# A nanobody against the helices of a LysR-type domain

The starting design was a 119-residue nanobody that sat against the helices of an HTH lysR-type domain-containing protein from Eubacteriales, using its framework as well as its CDR loops. All structures and binding outcomes described here were computed, not measured.

Target sequence: MTIQQIQYFLMAAEKMSFTETAKVMYVSQPAVSRQISLLEEEIGLELFRRNKSTLQLTGAGERLVAFFSKTFQEYREIRNELKTDAHKLSGVVTLGSTAVG

Starting nanobody: QVQLQESGGGLVQAGGSLRLSCAASGTTISSYAMGWYRQAPGKQREWVAGILSRGVKFYADFVKGRFTISRDNAKNTVFLQMNSLKPEDTAVYYCNRIYFNPFEDDGPWGKGTQVTVSS

The two are predicted to dock like this:
């Protein structure tokens, strides 16, 4: 699981289109589709339903959108807090955390 | 250039309701996922609710059906209907775009709107 795969998943959930995701992310549509399929394979669950003309978020997909929305905000808040503490504690390096598999 | 103005907060008794509004200017929000966040004194700002550009809504677990997010793209505005308020909901509430790149800075926040729930 990579941060890039998660970013493609979240953008595809926002746009409900792999083609539009590819445009926004400046990559090919097959690259987006492949990375999302690899993420789904690793998790063992479909995150999208892919009908001929439609893309829909599954229940698992909706729950993961909520999870990453929460998690990425928590990371930003911790990173900002650590930057403030590092200013006060000169010479101390504290590494932020990210959501990884 | 992007400005977010939250309003609709106030003092309310436990069990009461408030409706928060977020007016955006300097950008059109219709193509973005938007969210509500809150920060209590001495705590980190936390995500409360989100709405995708196509209207899918999702909520933090602590909401438990009490809040409803909505958007009016014609007015460039996002709303949070808050029902069954509890004292632990006391916080400053903010809106912002949901940033799906965790390494991207989320830019300046609005001033927020204070929600105070008395027992």
């Amino acid at each position: 699981m990579t941060i890039q795969q998660i970013q493609y998943f979240l953008m595809a959930a926002e746009k409900m289109s792999f083609t539009e995701t590819a445009k926004v992310m400046y990559v090919s549509q097959p690259a987006v589709s492949r990375q999302i399929s690899l993420l789904e394979e690793e998790i063992g669950l479909e995150l999208f339903r892919r009908n001929k003309s439609t893309l829909q978020l599954t229940g698992a997909g909706e729950r993961l959108v909520a999870f990453f929305s929460k998690t990425f905000q928590e990371y930003r808040e911790i990173r900002n807090e650590l930057k403030t503490d590092a200013h006060k504690l000169s010479g101390v390096v504290t590494l932020g955390s990210t959501a990884v598999g | 250039q992007v400005q977010l103005q939250e309003s609709g907060g106030g003092l309310v008794q436990a069990g009461g309701s408030l409706r928060l509004s977020c007016a955006a200017s300097g950008t059109t929000i219709s193509s973005y996922a938007m969210g509500w966040y809150r920060q209590a004194p001495g705590k980190q700002r936390e995500w409360v609710a989100g709405i995708l550009s196509r209207g899918v809504k999702f909520y933090a677990d602590f909401v438990k059906g009490r809040f409803t997010i909505s958007r009016d793209n014609a007015k460039n505005t996002v709303f949070l209907q808050m029902n069954s308020l509890k004292p632990e909901d006391t916080a400053v509430y903010y809106c912002n775009r949901i940033y799906f790149n965790p390494f991207e800075d989320d830019g300046p926040w609005g001033k927020g709107t204070q929600v105070t729930v008395s027992s």

Numbering runs sequentially along each chain and follows no antibody scheme. Framework residues Tyr37, Gln44, Arg45 and Trp47 lay along the target's helical stretch from Ala66 to Glu81. CDR1 and CDR2 gathered around target Glu14, with CDR2 also reaching target Met16, Glu62, Val65 and Ala66. CDR3 bridged the target's N-terminal helix and the surface from Phe72 to Arg79. Each mutant was built on the running best, initially this design, and compared with it.

## CDR3 and the rim around target Glu14

S31H with F103K was predicted to be detrimental to binding relative to the starting design. In CDR3, Phe103 had rested against target Ile3 and Tyr75, whereas the lysine found no stable partner. His31 in CDR1, like the serine, only grazed the target. The nanobody shifted, and its Tyr37 and Gln44 lost contacts as Trp47 and Asp61 made new ones. Removing a ring from a hydrophobic patch is a plausible cause, though the changes were not separated.

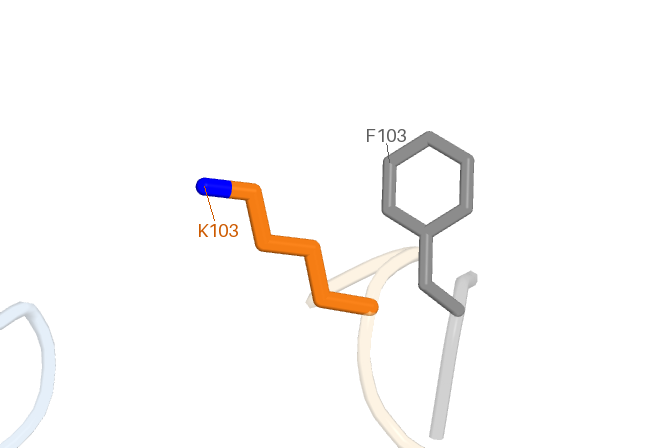
F103K, with the old binder laid onto the new pose, the old side chain gray and the new one orange; target residues, blue in other close-ups, are too distant to appear. Here and below, any dashes link polar atoms that lie close in one sampled model; the discussion ignores those that don't recur across predictions.

With F100D and P102I, both in CDR3, predicted binding deteriorated. Phe100 had lain against target Leu10 and Glu14; the aspartate touched target Met11 but brought its negative charge close to Glu14. Ile102 kept the proline's contact with target Phe72 and added Ile3, Tyr75 and a backbone hydrogen bond to Arg79. Charge repulsion and the missing ring may have outweighed those gains.

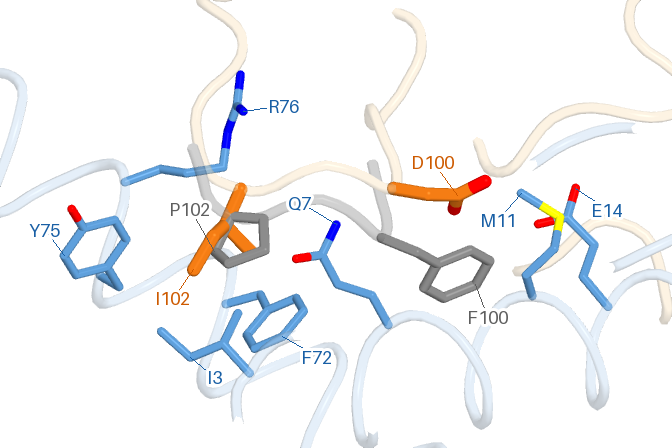
P102I and F100D among target Ile3, Met11, Glu14, Phe72 and Tyr75.

The mutant carrying S31D and D105E was expected to bind much like the running best, and was not kept. Binder residue 31 still only brushed target Glu14 and Lys15. In CDR3, the longer Glu105 retained the salt bridge to target Arg79 and added one to Lys83. Exposed ion pairs often contribute little, since water solvates both partners well.

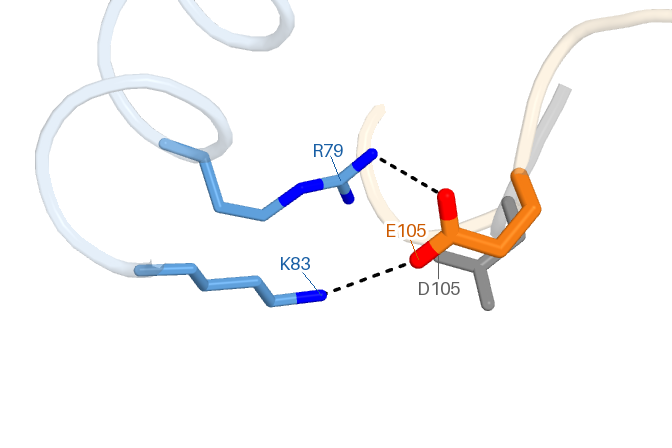
D105E with target Arg79 and Lys83.

The computed effect of S53Y with D105L was strongly unfavorable. In CDR2, Ser53 had hydrogen-bonded to the backbone of target Glu14; the tyrosine extended that bonding to Lys15 and Met16. Binder Leu105, however, gave up the salt bridge to target Arg79, and the pose moved, breaking framework contacts at Tyr37 and Gln44. Either the added bulk or the lost charge could have been responsible.

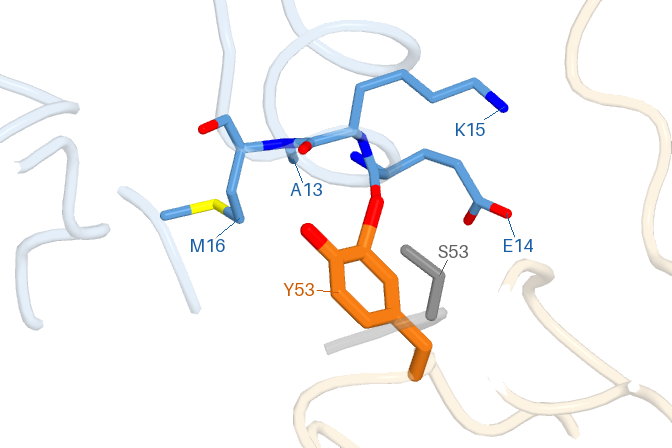
S53Y beside target Ala13, Glu14, Lys15 and Met16.

## Along the target's N-terminal helix and adjoining loop

R54Y was predicted to be neutral for binding. Arg54 in CDR2 had leaned on Met16 in the target's loop. The tyrosine did too, also touching target Glu14 and Lys15 and hydrogen-bonding to the Lys15 backbone, while binder Val56 lost touch with target Glu62. The gains and the loss may have cancelled, and the arginine stayed.

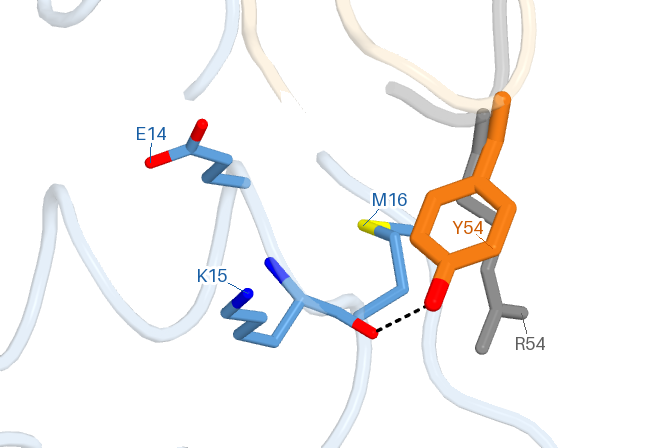
R54Y with target Glu14, Lys15 and Met16.

With F58A and N101Q, modelled binding fell below the running best. Phe58 in CDR2 had covered target Val65 and Ala66, and alanine scarcely reached the latter. Gln101 in CDR3 kept its backbone bond to target Arg76, now bonded to the backbone of target Gln7, and touched Met11. Binder Ala33 and Ser53 lost their hydrogen bonds to target Glu14. Uncovering a hydrophobic patch could explain the decline, but so could the longer amide disturbing its neighbors.

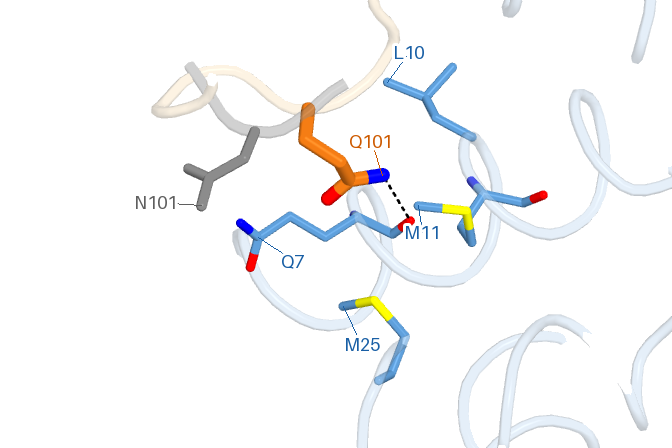
N101Q with target Gln7, Leu10, Met11 and Met25.

Y32H gave a nanobody expected to bind about as tightly as the running best. Both rings at this CDR1 position made only glancing contact with target Glu14. Binder Ser53 picked up hydrogen bonds to that glutamate without evident benefit, and the change was not carried forward.

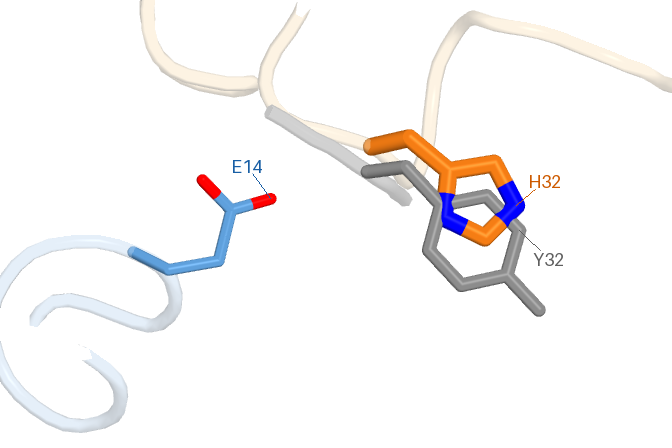
Y32H near target Glu14.

For S31T with A33N, the predicted effect on binding was markedly unfavorable. In CDR1, Thr31 stayed as peripheral as the serine, but Asn33 lost the backbone hydrogen bond that alanine had made to target Glu14. Binder Arg97 gained a salt bridge to that glutamate, while Trp47 came off target Ser69. Position 33 may have room only for a small side chain, although it was never changed alone.

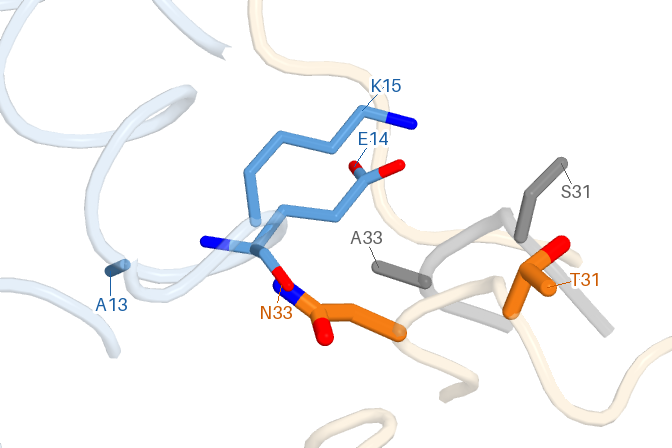
A33N and S31T with target Ala13, Glu14 and Lys15.

## The base of CDR3

D106P was predicted to be beneficial for binding and joined the running best. Like the aspartate, the proline lay against target Arg76, and framework Arg45 gained a backbone hydrogen bond to target Gln73. A negative charge was apparently unnecessary here, despite the nearby arginine. Proline restricts the backbone, so it may have steadied CDR3 in a suitable conformation.

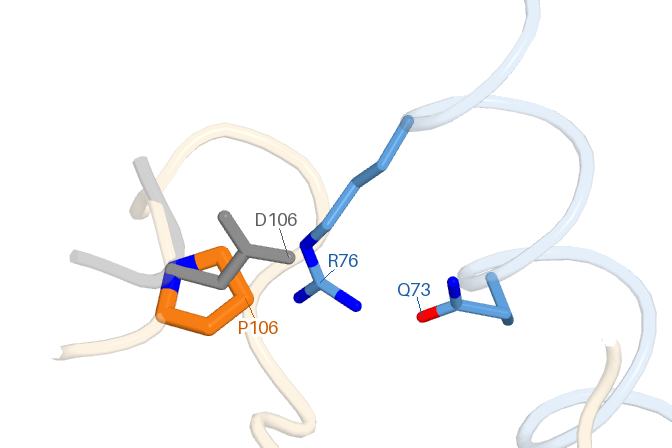
D106P with target Gln73 and Arg76.

## CDR2 and neighboring loops, between target Ala13 and Val65

With L52V and F58W, predicted binding deteriorated sharply. Binder Leu52 had touched target Ala13, and binder Phe58 had covered target Val65 and Ala66. The mutant could not be placed reliably on the target, leaving no new contacts to interpret. Shortening one side chain while enlarging the other may have spoiled the fit of CDR2.

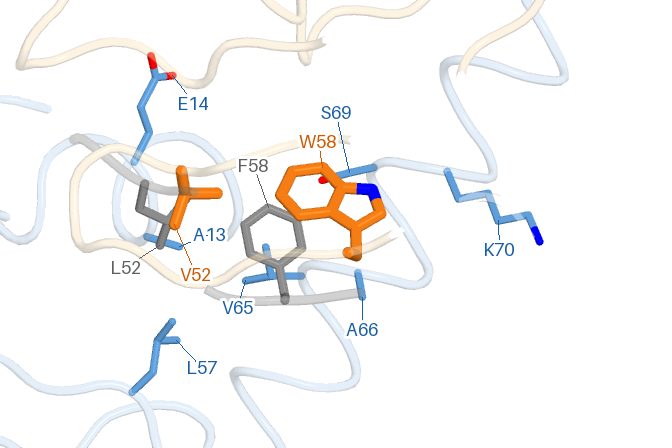
F58W and L52V with target Ala13, Glu14, Leu57, Val65 and Ala66.

The K57P mutant was expected to bind about as well as the running best. Neither lysine nor proline at this CDR2 position made lasting contact with the target, which probably explains the tolerance. The running best kept its lysine.

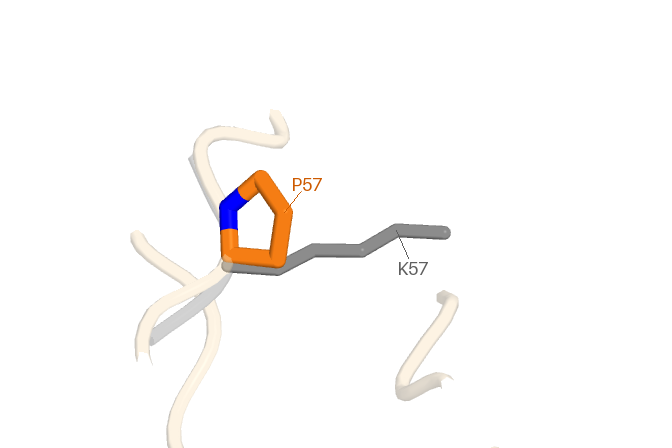
K57P, with no target residue near enough to be drawn.

The computed effect of Y32D was strongly unfavorable. Like the tyrosine, the aspartate only skimmed target Glu14, yet contacts fell away elsewhere: binder Ala33, Arg45 and Pro106 lost interactions with target Glu14, Gln73 and Arg76, respectively. The ring may have supported the loops, or the acid may have sat poorly near Glu14 in this setting; the direct contacts do not settle it.

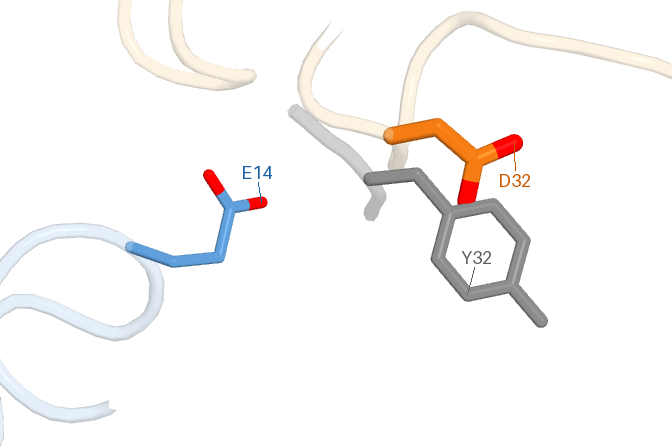
Y32D near target Glu14.

Y32D together with L52F was predicted to be beneficial, and both changes entered the running best. Binder Asp32 remained marginal, but where Leu52 had reached only target Ala13, Phe52 spanned Ala13, Glu14 and Val65. Binder Ser53 gained hydrogen bonds to target Glu14, and framework Glu46 paired with target Lys70, although binder Arg45 lost its bond to target Gln73. Since Y32D alone had fared badly on the same parent, the credit goes to L52F, whose ring presumably filled the space between the helices better.

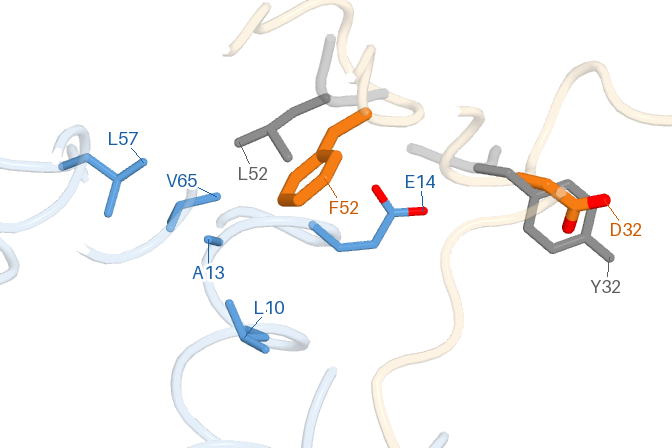
L52F and Y32D with target Leu10, Ala13, Glu14, Leu57 and Val65.

With F58K and F100L, modelled binding dropped far below the running best. Binder Phe58 had been lying against target Leu57, Glu62 and Val65, and binder Phe100 against target Leu10, Met11 and Glu14. No dependable pose emerged for the mutant. Losing both rings probably removed important nonpolar packing, but the damage cannot be apportioned between them.

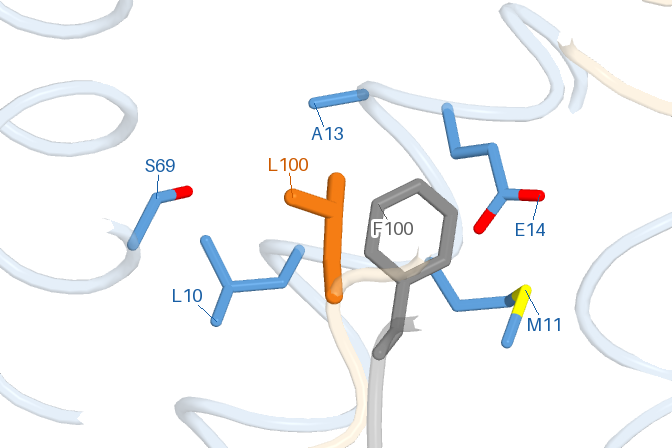
F100L with target Leu10, Met11, Ala13, Glu14 and Ser69.

## Target Arg76 and the outer loop positions

K57P with Y99S gave a nanobody predicted to bind more tightly, and both changes were kept. Binder residue 57 still had no steady partner. In CDR3, Ser99 preserved the tyrosine's backbone hydrogen bond to target Arg76 and added one through its hydroxyl. Binder Glu46 lost its salt bridge, and Phe58 drew away from target Leu57 and Glu62. K57P alone had been neutral, which points to the serine, though that comparison used an earlier parent.

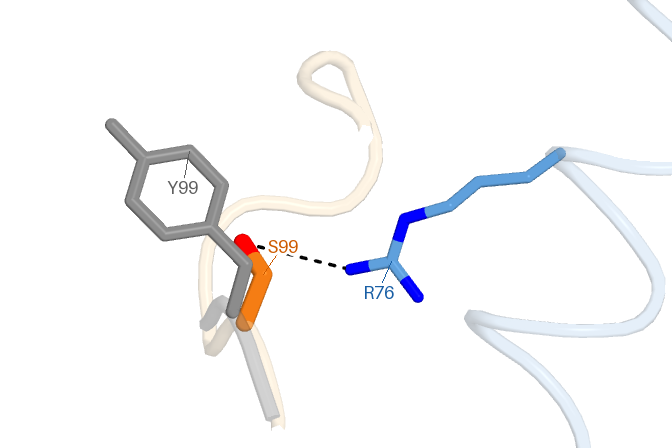
Y99S with target Arg76.

For I29F with S31G, the computed effect on binding was essentially null, and neither was retained. In CDR1, residue 29 made no persistent target contact before or after, and Gly31 brushed target Glu14 and Lys15 as the serine had. Both positions seemed too peripheral for these changes to matter.

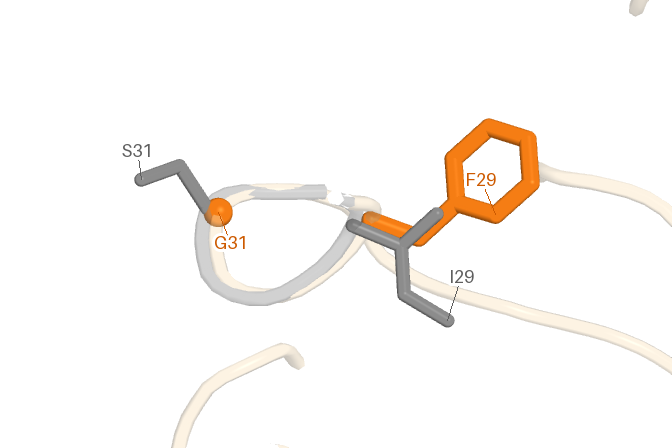
S31G and I29F, with no target residue close enough to be drawn.

## CDR2 at target Val65

F52Y was predicted to be detrimental relative to the running best. The binder's tyrosine still lay against target Ala13 and Glu14 but lost the phenylalanine's contact with Val65. The side chains differ only by a hydroxyl, which may have been too polar or too bulky for that nonpolar spot. Phenylalanine stayed.

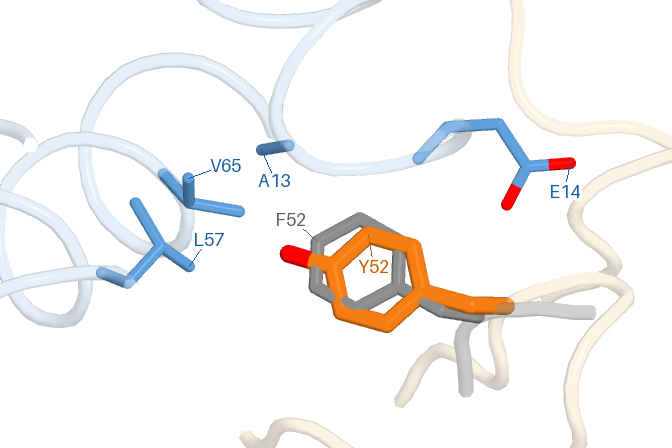
F52Y with target Ala13, Glu14, Leu57 and Val65.

## The whole interface

The best design overall carried Y32D, L52F, K57P, Y99S and D106P. It was predicted to bind far better than the start, with a confidently modelled interface.

Final nanobody: QVQLQESGGGLVQAGGSLRLSCAASGTTISSDAMGWYRQAPGKQREWVAGIFSRGVPFYADFVKGRFTISRDNAKNTVFLQMNSLKPEDTAVYYCNRISFNPFEDPGPWGKGTQVTVSS

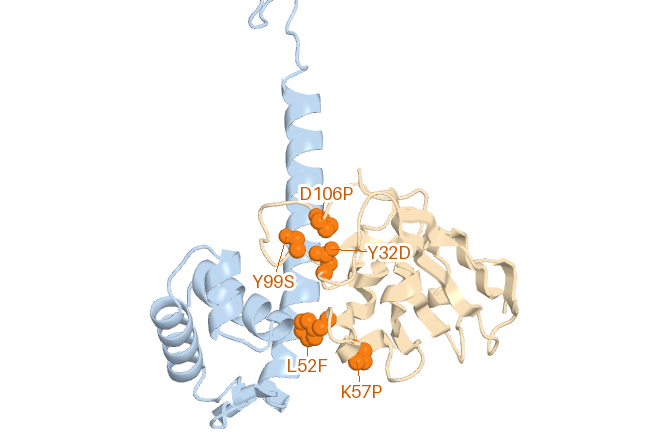
The final complex, with the target pale blue, the binder pale orange and the side chains that differ from the start as orange spheres.

The predictions favor a binder that lays aromatic rings on this target's nonpolar patches. The clearest case is binder Phe52, across target Ala13, Glu14 and Val65, where both leucine and tyrosine did less well. They also favor keeping binder Phe58 on target Val65, Phe100 on target Leu10 and Met11, and Phe103 on target Ile3 and Tyr75, although those rings were only ever replaced alongside another change.

Among the polar contacts, the predictions favor small hydrogen-bonding side chains: binder Ser53 at target Glu14 and probably Ser99 at target Arg76, which the backbones of binder Asn101 and Glu104 also held. Proline suits binder position 106. Framework Tyr37, Gln44, Arg45 and Trp47 supported the interface along target Ala66 to Glu81 but were never varied.

The predictions argue against trading the contact rings for charged or smaller residues and, more tentatively, against enlarging binder residues 33 and 53 or removing the acid at 105. Acids at binder positions 32 and 100, near target Glu14, deserve caution: Asp32 survived only in company with Phe52. Extra contacts at the rim, from binder positions 54 and 105, brought no predicted gain.